# An antibody Fv against a Photobacterium HPt domain protein

An aspartate at the end of a helix, just ahead of a short charged loop, marks this site on the HPt domain-containing protein of Photobacterium carnosum. Acidic, aromatic and aliphatic side chains share the surrounding surface.

Target: MINLSSFYQELDNDKESIITILELFLSEYEDFIIYYTDYFSDEKWHDIYISSHSLKGILESFGEKDLTSSLRAIEIKTSKNENITTDDLNHVINKLPEILIEIKVEIEKLRQNI

Starting Fv: VH: EVQLVESGGGLVQPKGSLKLSCAASGFNSSDSVSNWVRQAPGKGLEWVARILDPESGGATYYADSVKDRFTISRDDSQSMLYLQMNNLKTEDTAMYYCVRRAGPRRGKKDHSKRFYWGQGTLVTVSA VL: DIQMTQSTSSLSASLGDRVTISCRASQDSSLMLNWYQQKPDGTVKVLIYYTSRLDSGVPSRFSGSGSGTDYSLTISNLEQEDIATYFCQQGPKPPYTFGGGTKLEIK

Folding the sequences together gives this model.
């Protein structure tokens, strides 16, 4: 569940700026699951660390707390080159699409009010 | 063009040693996860060993059948992968393949080919 | 350790047929399942990775599906060049076990 109220406030409720940033997020993360699972299957722990850290930071600004919490746990493990589990991975790959759908819905709401 | 070329196979007696080499060209080996896979005559594929990229800690993994006898290593400055095989047994007779997976580009929209197999080098362990 | 079973070791089919090759893991593989093609001359290539993703350059008549412990490779519209042995493999957890292989022949 996202909560964009703080994000909107930081942008002075400028709908064009908000839509632009949300659309950039969708474009940046459309292939995330593909390369994240590639990193996992190749045990590229440093790349998982970098990817998880970046996504976590963005989701924090969107007021998202569930996937953010999972990404923080993953970030801690991979900073030590420790394996993550398939359960850790599944949390990310199952939840991110739901968040992408939520963002798309919010963009449509914003466009209707411009 | 990406190429993987194995060498160092041959005929060896039991308890002997061999060192296999795999020379890579045409890709960045330092971000790759690399494996040795073998195939005994008339049999299926068997995973032997894996080595992670250095940024991910460079960890090594071995099949139980070769653990403590085989050592996987890499030299990324020369784009080389190695398999040191000690205390060889007749059941180690196989074609040995170098298998490398180049890391995907960081970020997104990387649909380039990353999976590469060599042609193999034959190891025969016979009294 | 996860064991990979391809219950069919040999399969005959006609050109143009739709062929399905099965692979079963002893434990949940969580979609970390690859398919490999080994031609009669011994050359091996990846067809499919992560259950259903085609490697670059693989014809679209190949497809993969499955979840949990049960996975399959499907070849639609079988062609002469598809004569090969097909192996599944689980990852990312060692040992990275292969299935026993399924040899595909054209009648």
């Amino acid at each position: 569940m996202i909560n964009l109220s703080s994000f909107y406030q930081e942008l002075d409720n400028d709908k064009e700026s908000i839509i632009t940033i949300l659309e950039l997020f969708l474009s940046e993360y459309e292939d995330f699951i593909i390369y994240y699972t590639d990193y996992f299957s190749d045990e590229k722990w440093h790349d998982i660390y970098i990817s998880s850290h970046s996504l976590k930071g963005i989701l924090e600004s969107f007021g998202e707390k569930d996937l953010t919490s999972s990404l923080r746990a993953i970030e801690i493990k991979t900073s030590k080159n420790e394996n993550i589990t398939t359960d850790d991975l599944n949390h990310v790959i199952n939840k991110l699409p739901e968040i992408l759908i939520e963002i798309k819905v919010e963009i449509e709401k914003l466009r209707q009010n411009i | 063009e990406v190429q993987l070329v194995e060498s160092g196979g041959g005929l060896v007696q039991p308890k002997g040693s061999l060192k296999l080499s795999c020379a890579a060209s045409g890709f960045n080996s330092s971000d790759s996860v690399s494996n040795w896979v073998r195939q005994a005559p008339g049999k299926g594929l068997e995973w032997v060993a894996r080595i992670l990229d250095p940024e991910s800690g460079g960890a090594t993994y071995y099949a139980d059948s070769v653990k403590d006898r085989f050592t996987i290593s890499r030299d990324d400055s020369q784009s080389m992968l190695y398999l040191q095989m000690n205390n060889l047994k007749t059941e180690d007779t196989a074609m040995y393949y170098c298998v490398r997976r180049a890391g995907p580009r960081r970020g997104k929209k990387d649909h380039s080919k990353r999976f590469y197999w060599g042609q193999g080098t034959l190891v025969t362990v016979s009294a | 350790d996860i064991q990979m079973t391809q219950s069919t070791s040999s399969l005959s089919a006609s050109l143009g047929d739709r062929v399905t090759i099965s692979c079963r893991a002893s434990q949940d593989s969580s979609l970390m399942l690859n398919w490999y093609q080994q031609k009669p001359d011994g050359t091996v290539k990846v067809l499919i990775y992560y259950t259903s993703r085609l490697d670059s350059g693989v014809p679209s008549r190949f497809s993969g599906s499955g979840s949990g412990t049960d996975y399959s490779l499907t070849i639609s519209n079988l062609e002469q060049e598809d004569i090969a042995t097909y192996f599944c493999q689980q990852g990312p957890k060692p040992p990275y076990t292969f299935g026993g292989g399924t040899k595909l022949e054209i009648k």

All structures are computed, and every effect comes from comparing predicted interfaces, not from measurement. Numbering runs sequentially along each chain. Each mutant is built on and compared with the baseline, the best design so far.

Initially, heavy-chain Arg101 pairs with that aspartate, target Asp42, while heavy-chain Arg114 pairs with target Asp38. The light chain lies across target Ile34, Thr37 and Phe40.

## Heavy-chain L52F/R106Y

L52F/R106Y is expected to be a much weaker binder. Leu52 originally rests against target Glu43, and Arg106 forms a salt bridge with target Asp47, which tyrosine cannot reproduce. The mutant yields no reliable structure, so its contacts are unknown.

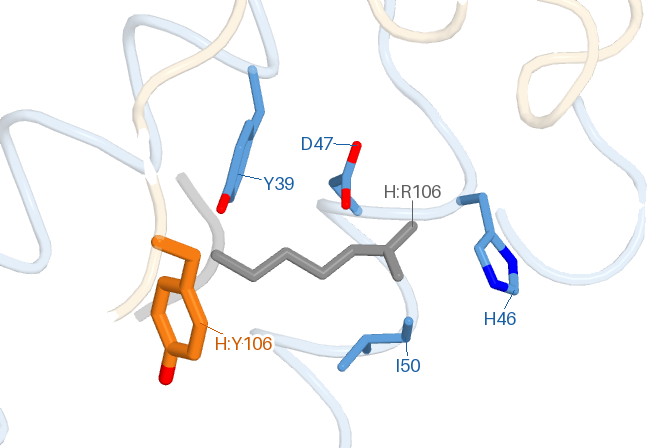
Heavy-chain R106Y, overlaid on the earlier pose near target Tyr39, His46 and Asp47, with the old side chain gray, the new orange and target residues blue. Each close-up shows one of several predicted models, with close polar atoms joined by dashes; some don't hold up in repeat predictions, and the text doesn't count them.

## Heavy-chain P104I/K109V

P104I/K109V is predicted to be beneficial and becomes the baseline. Pro104 touched target Tyr39, whereas isoleucine lies against Tyr35 and Asp38. Valine keeps the contact Lys109 made with target Asp31 and adds Ile34. Branched hydrocarbon plausibly suits this partly nonpolar helix face, though neither change is tested alone. The Fv also repositions, gaining a hydrogen bond from heavy-chain Arg50 to target Ser41 and shedding some contacts with target Lys44 and His46.

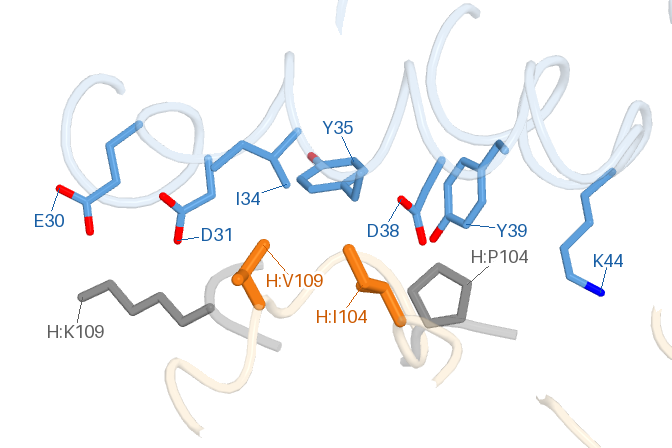
Heavy-chain P104I/K109V beside target Asp31, Ile34, Tyr35, Asp38 and Tyr39.

## Heavy-chain V109T with light-chain Y49R

The calculation strongly disfavors V109T/Y49R. Threonine resembles valine in shape but is more polar; it loses target Ile34 and only grazes Asp31 and Tyr35. Arg49 trades tyrosine's faint contact with target Ile34 for a salt bridge to Asp38, which apparently cannot compensate.

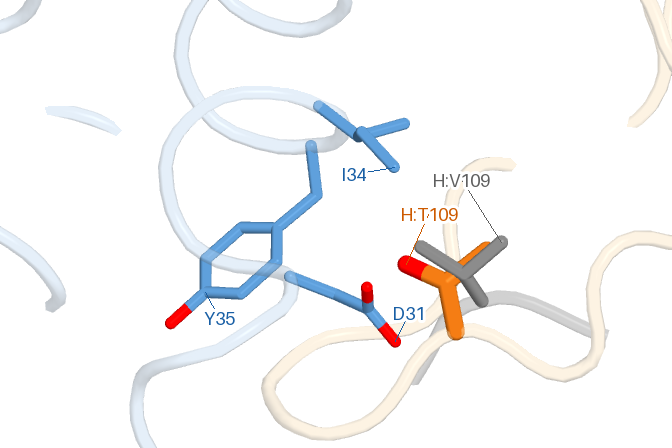
Heavy-chain V109T near target Asp31, Ile34 and Tyr35.

## Heavy-chain L52F/R114Y

L52F/R114Y is a far poorer predicted binder. The changes remove a leucine fitted against target Asp42 and Glu43 and an arginine paired with target Asp38. Again, a mutant carrying Phe52 cannot be placed reliably, which casts suspicion on the ring without isolating it.

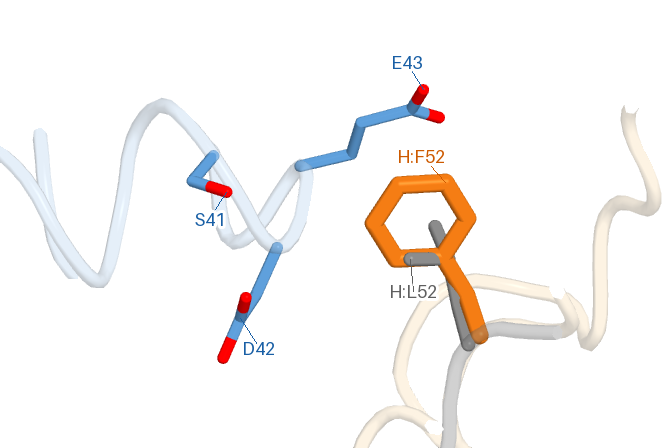
Heavy-chain L52F, overlaid on the earlier pose, near target Ser41, Asp42 and Glu43.

## Heavy-chain S34G/R114Y

S34G/R114Y is predicted to be highly deleterious. Tyr114 hydrogen-bonds to target Asp38 but lacks arginine's complementary charge, a likely cost. Position 34 makes no lasting target contact as either residue, although glycine could loosen its loop.

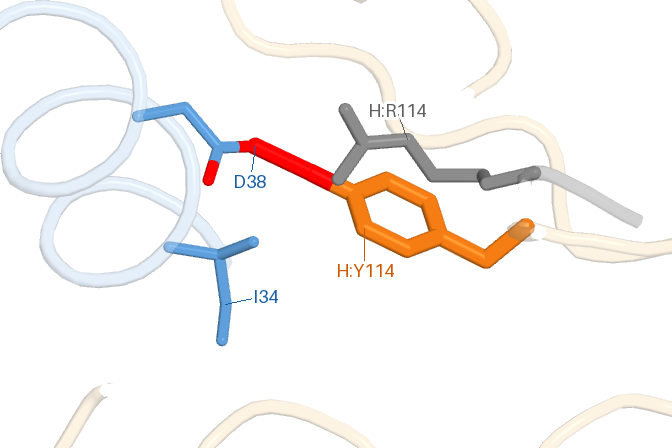
Heavy-chain R114Y beside target Ile34 and Asp38.

## Light-chain S30V/D55E

S30V/D55E is expected to be a stronger binder and is carried forward as the baseline. Direct contacts do not explain this: valine gives up serine's hydrogen bond to target Asn90, and position 55 stays off the target. The benefit may be indirect, since light-chain Leu31 now meets target Asn90, light-chain Tyr49 settles against Ile34, and heavy-chain Arg101 fits closer to Asp38.

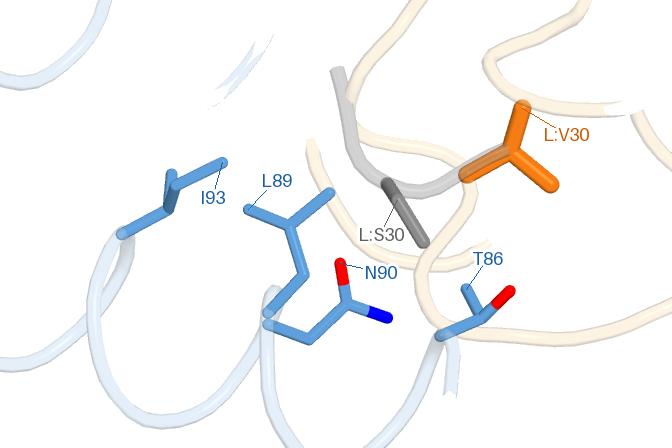
Light-chain S30V near target Thr86, Leu89, Asn90 and Ile93.

## Heavy-chain R101Y with light-chain K93L

R101Y/K93L is heavily disfavored by the calculation. Arg101 bridges the carboxylates of target Asp38 and Asp42, whereas tyrosine merely leans on Asp38. Leu93 preserves lysine's contact with target Phe40, making the lost charge pairing the likelier cause.

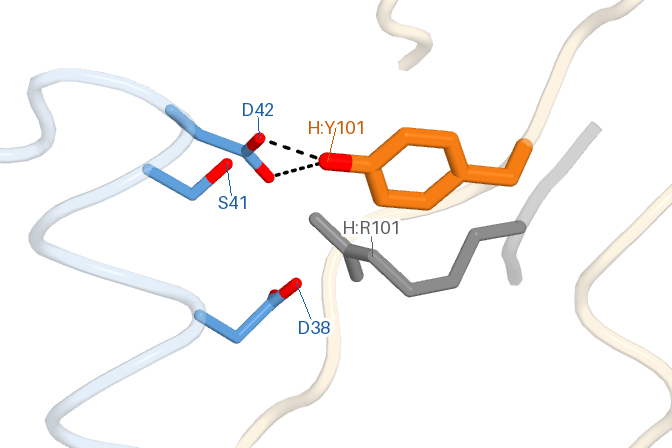
Heavy-chain R101Y with target Asp38, Ser41 and Asp42.

## Heavy-chain R105T with light-chain P92D

R105T/P92D is a poorer predicted binder. Threonine loses only arginine's glancing contact with target Tyr39. Pro92, however, lies against target Phe40 and hydrogen-bonds through its backbone to Ser41; aspartate abandons both for Thr86. A carboxylate is probably a poor substitute beside the aromatic ring.

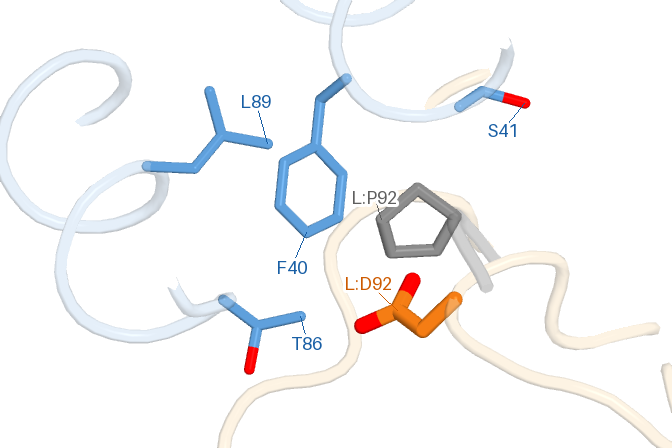
Light-chain P92D near target Phe40, Ser41, Thr86 and Leu89.

## Heavy-chain L52V with light-chain Y50W

Much weaker binding is expected of L52V/Y50W. The shorter valine keeps target Glu43 but loses Asp42. Tyr50 covers target Ile34, Thr37 and Asp38, hydrogen-bonding to the last, whereas the bulkier tryptophan sits against Thr37, Ser41 and Leu89. As the Fv moves, heavy-chain Arg50 swaps target Asp42 for Glu43.

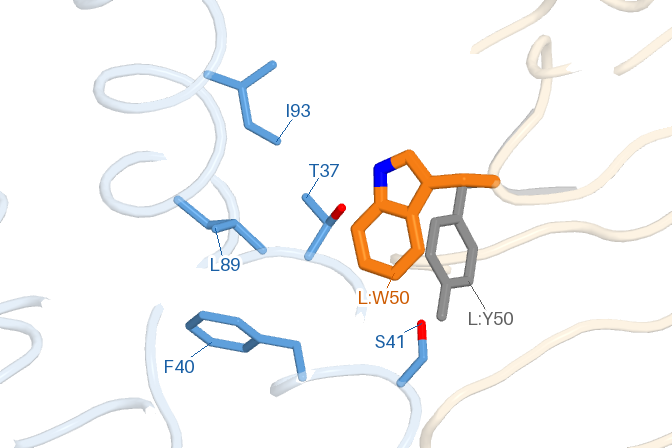
Light-chain Y50W near target Thr37, Ser41 and Leu89, with the old binder overlaid on the new pose.

## Light-chain Y50F/P92E

Y50F/P92E is predicted to be strongly deleterious. Lacking the hydroxyl, Phe50 cannot hydrogen-bond to target Asp38 and retains only Thr37. Glu92, like aspartate before it, leaves target Phe40 and Ser41 for Thr86. The Fv shifts, recovering some starting contacts while heavy-chain Arg50 loses its salt bridge to target Asp42.

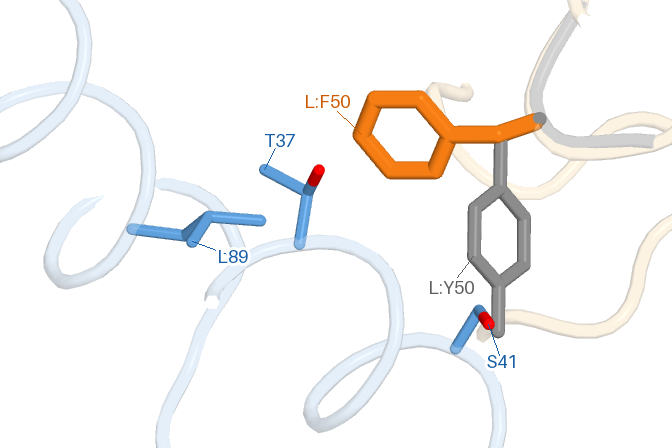
Light-chain Y50F near target Thr37, Ser41 and Leu89, with the old binder overlaid on the new pose.

## Light-chain L31A/Y96S

The calculation disfavors L31A/Y96S by a wide margin. Alanine scarcely reaches target Asn90, which leucine covered, and serine loses tyrosine's marginal contact with target Ser41. Heavy-chain Arg50 also releases target Ser41 and Asp42, suggesting that the larger side chains help support the interface beyond their own contacts.

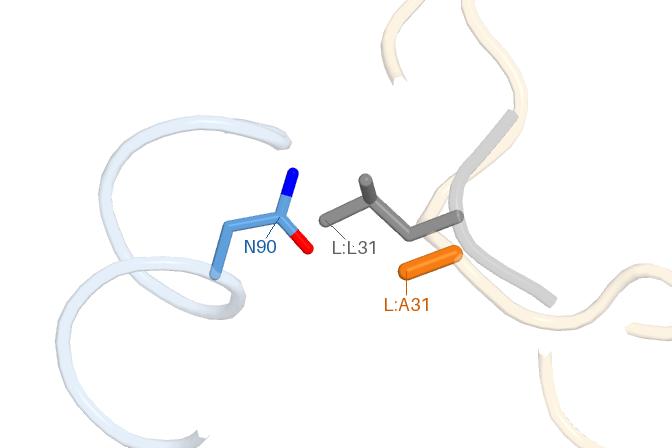
Light-chain L31A beside target Asn90, with the old binder overlaid on the new pose.

## Heavy-chain I104D/R114S

I104D/R114S is a much poorer predicted binder. Aspartate withdraws from target Tyr35 and Asp38, only brushing Tyr39 and Lys44, while serine forfeits the salt bridge to Asp38. Adding negative charge and removing positive charge beside a carboxylate plausibly drives the accompanying displacement of the Fv.

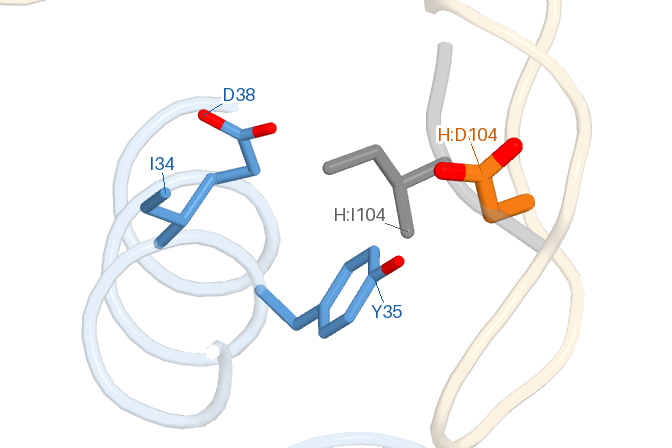
Heavy-chain I104D near target Ile34, Tyr35 and Asp38.

## Light-chain Y50F/R53K

Y50F/R53K is expected to bind far more weakly. Where Arg53 rested on target Ile34, lysine hydrogen-bonds to that residue's backbone and to Thr37, and pairs with Asp38. Yet Phe50 again loses target Ile34 and Asp38, and in the altered pose heavy-chain Arg50 leaves Ser41 and Asp42. The new polar contacts seem unable to replace those lost.

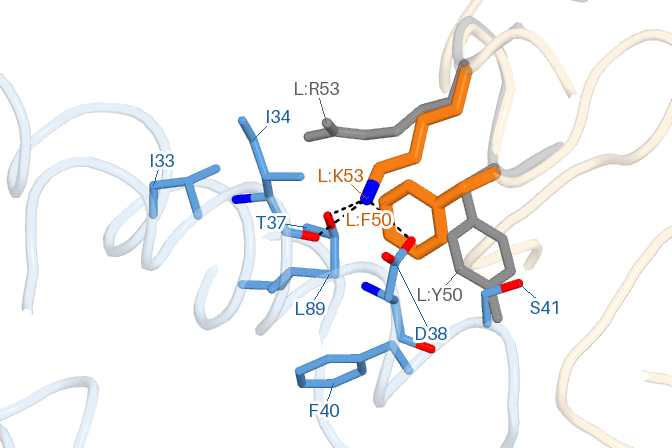
Light-chain Y50F/R53K near target Ile34, Thr37, Asp38 and Ser41, with the old binder overlaid on the new pose.

## Heavy-chain E55R with light-chain Y96K

E55R/Y96K is predicted to be deleterious. Glu55 pairs with target Lys44, whereas arginine carries the same charge as that lysine and stays clear of the target. Lys96 skims target Ser41 as tyrosine did, but heavy-chain Arg50 loses Asp42, as it did in the Ser96 mutant.

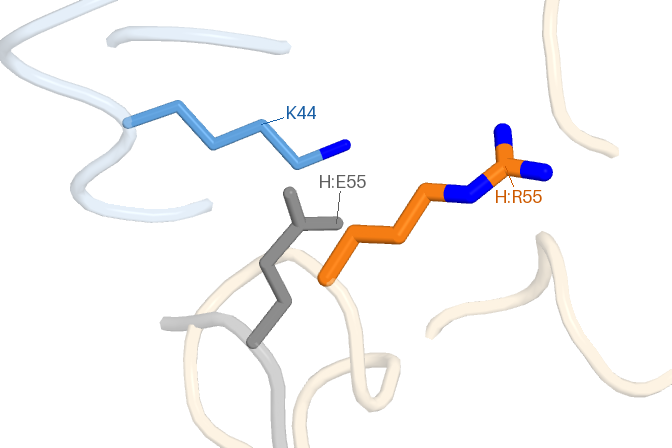
Heavy-chain E55R near target Lys44.

## Heavy-chain D53E with light-chain K93I

D53E/K93I is disfavored by the calculation. The longer Glu53 keeps both the salt bridge to target Lys44 and the like-charge approach to Asp42. Ile93 leaves target Phe40 for Thr86, and heavy-chain Val109 slips off target Ile34. Either change could be responsible.

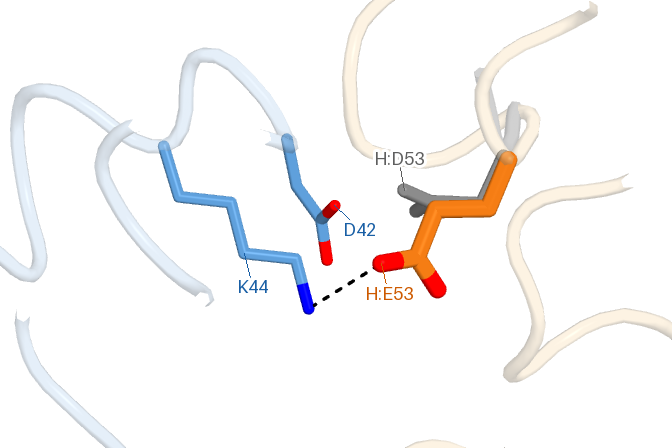
Heavy-chain D53E beside target Asp42 and Lys44.

## Heavy-chain G107S with light-chain Y50R

G107S/Y50R is expected to be a much weaker binder. Serine touches target Tyr35 but loses glycine's backbone hydrogen bond to Tyr39. Light-chain Arg50 engages target Thr37 and forms a salt bridge with Asp38, yet gives up Ile34, as does every replacement tried for Tyr50. Charge pairing apparently cannot stand in for that ring's fit.

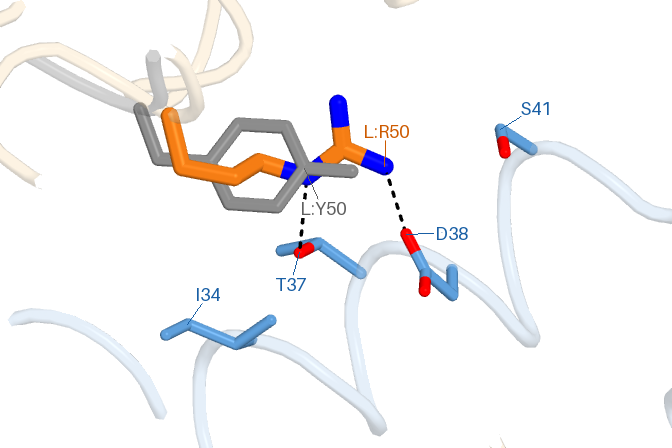
Light-chain Y50R with target Ile34, Thr37, Asp38 and Ser41.

## What the target asks of a binder

The best design combines heavy-chain P104I/K109V with light-chain S30V/D55E. It is a far better predicted binder than the starting Fv, with a moderately confident interface.

Final Fv: VH: EVQLVESGGGLVQPKGSLKLSCAASGFNSSDSVSNWVRQAPGKGLEWVARILDPESGGATYYADSVKDRFTISRDDSQSMLYLQMNNLKTEDTAMYYCVRRAGIRRGKVDHSKRFYWGQGTLVTVSA VL: DIQMTQSTSSLSASLGDRVTISCRASQDSVLMLNWYQQKPDGTVKVLIYYTSRLESGVPSRFSGSGSGTDYSLTISNLEQEDIATYFCQQGPKPPYTFGGGTKLEIK

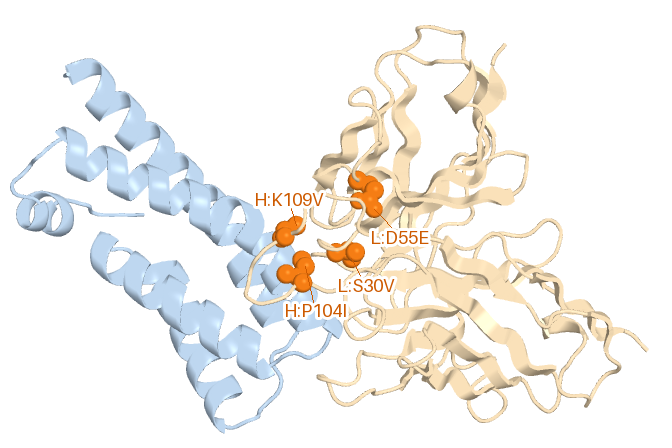
The final complex, with the target pale blue, the binder pale orange and the changed side chains as orange spheres.

Because changes came in pairs, individual preferences are inferences. The predictions favor arginines at heavy-chain 50, 101 and 114 around target Asp38 and Asp42, and acidic residues at heavy-chain 53 and 55 facing target Lys44. They favor aliphatic side chains at heavy-chain 104 and 109 along target Ile34 and Tyr35, leucine at heavy-chain 52 against Asp42 and Glu43, and glycine at heavy-chain 107 beside Tyr39.

In the light chain, they favor Tyr50, with both ring and hydroxyl, across target Ile34, Thr37 and Asp38; Pro92 and Lys93 at target Phe40; and Leu31 at target Asn90. They argue against acids at heavy-chain 104 or light-chain 92, resizing heavy-chain Leu52, neutralizing the central arginines, and trading contact with target Ile34 for another salt bridge to Asp38.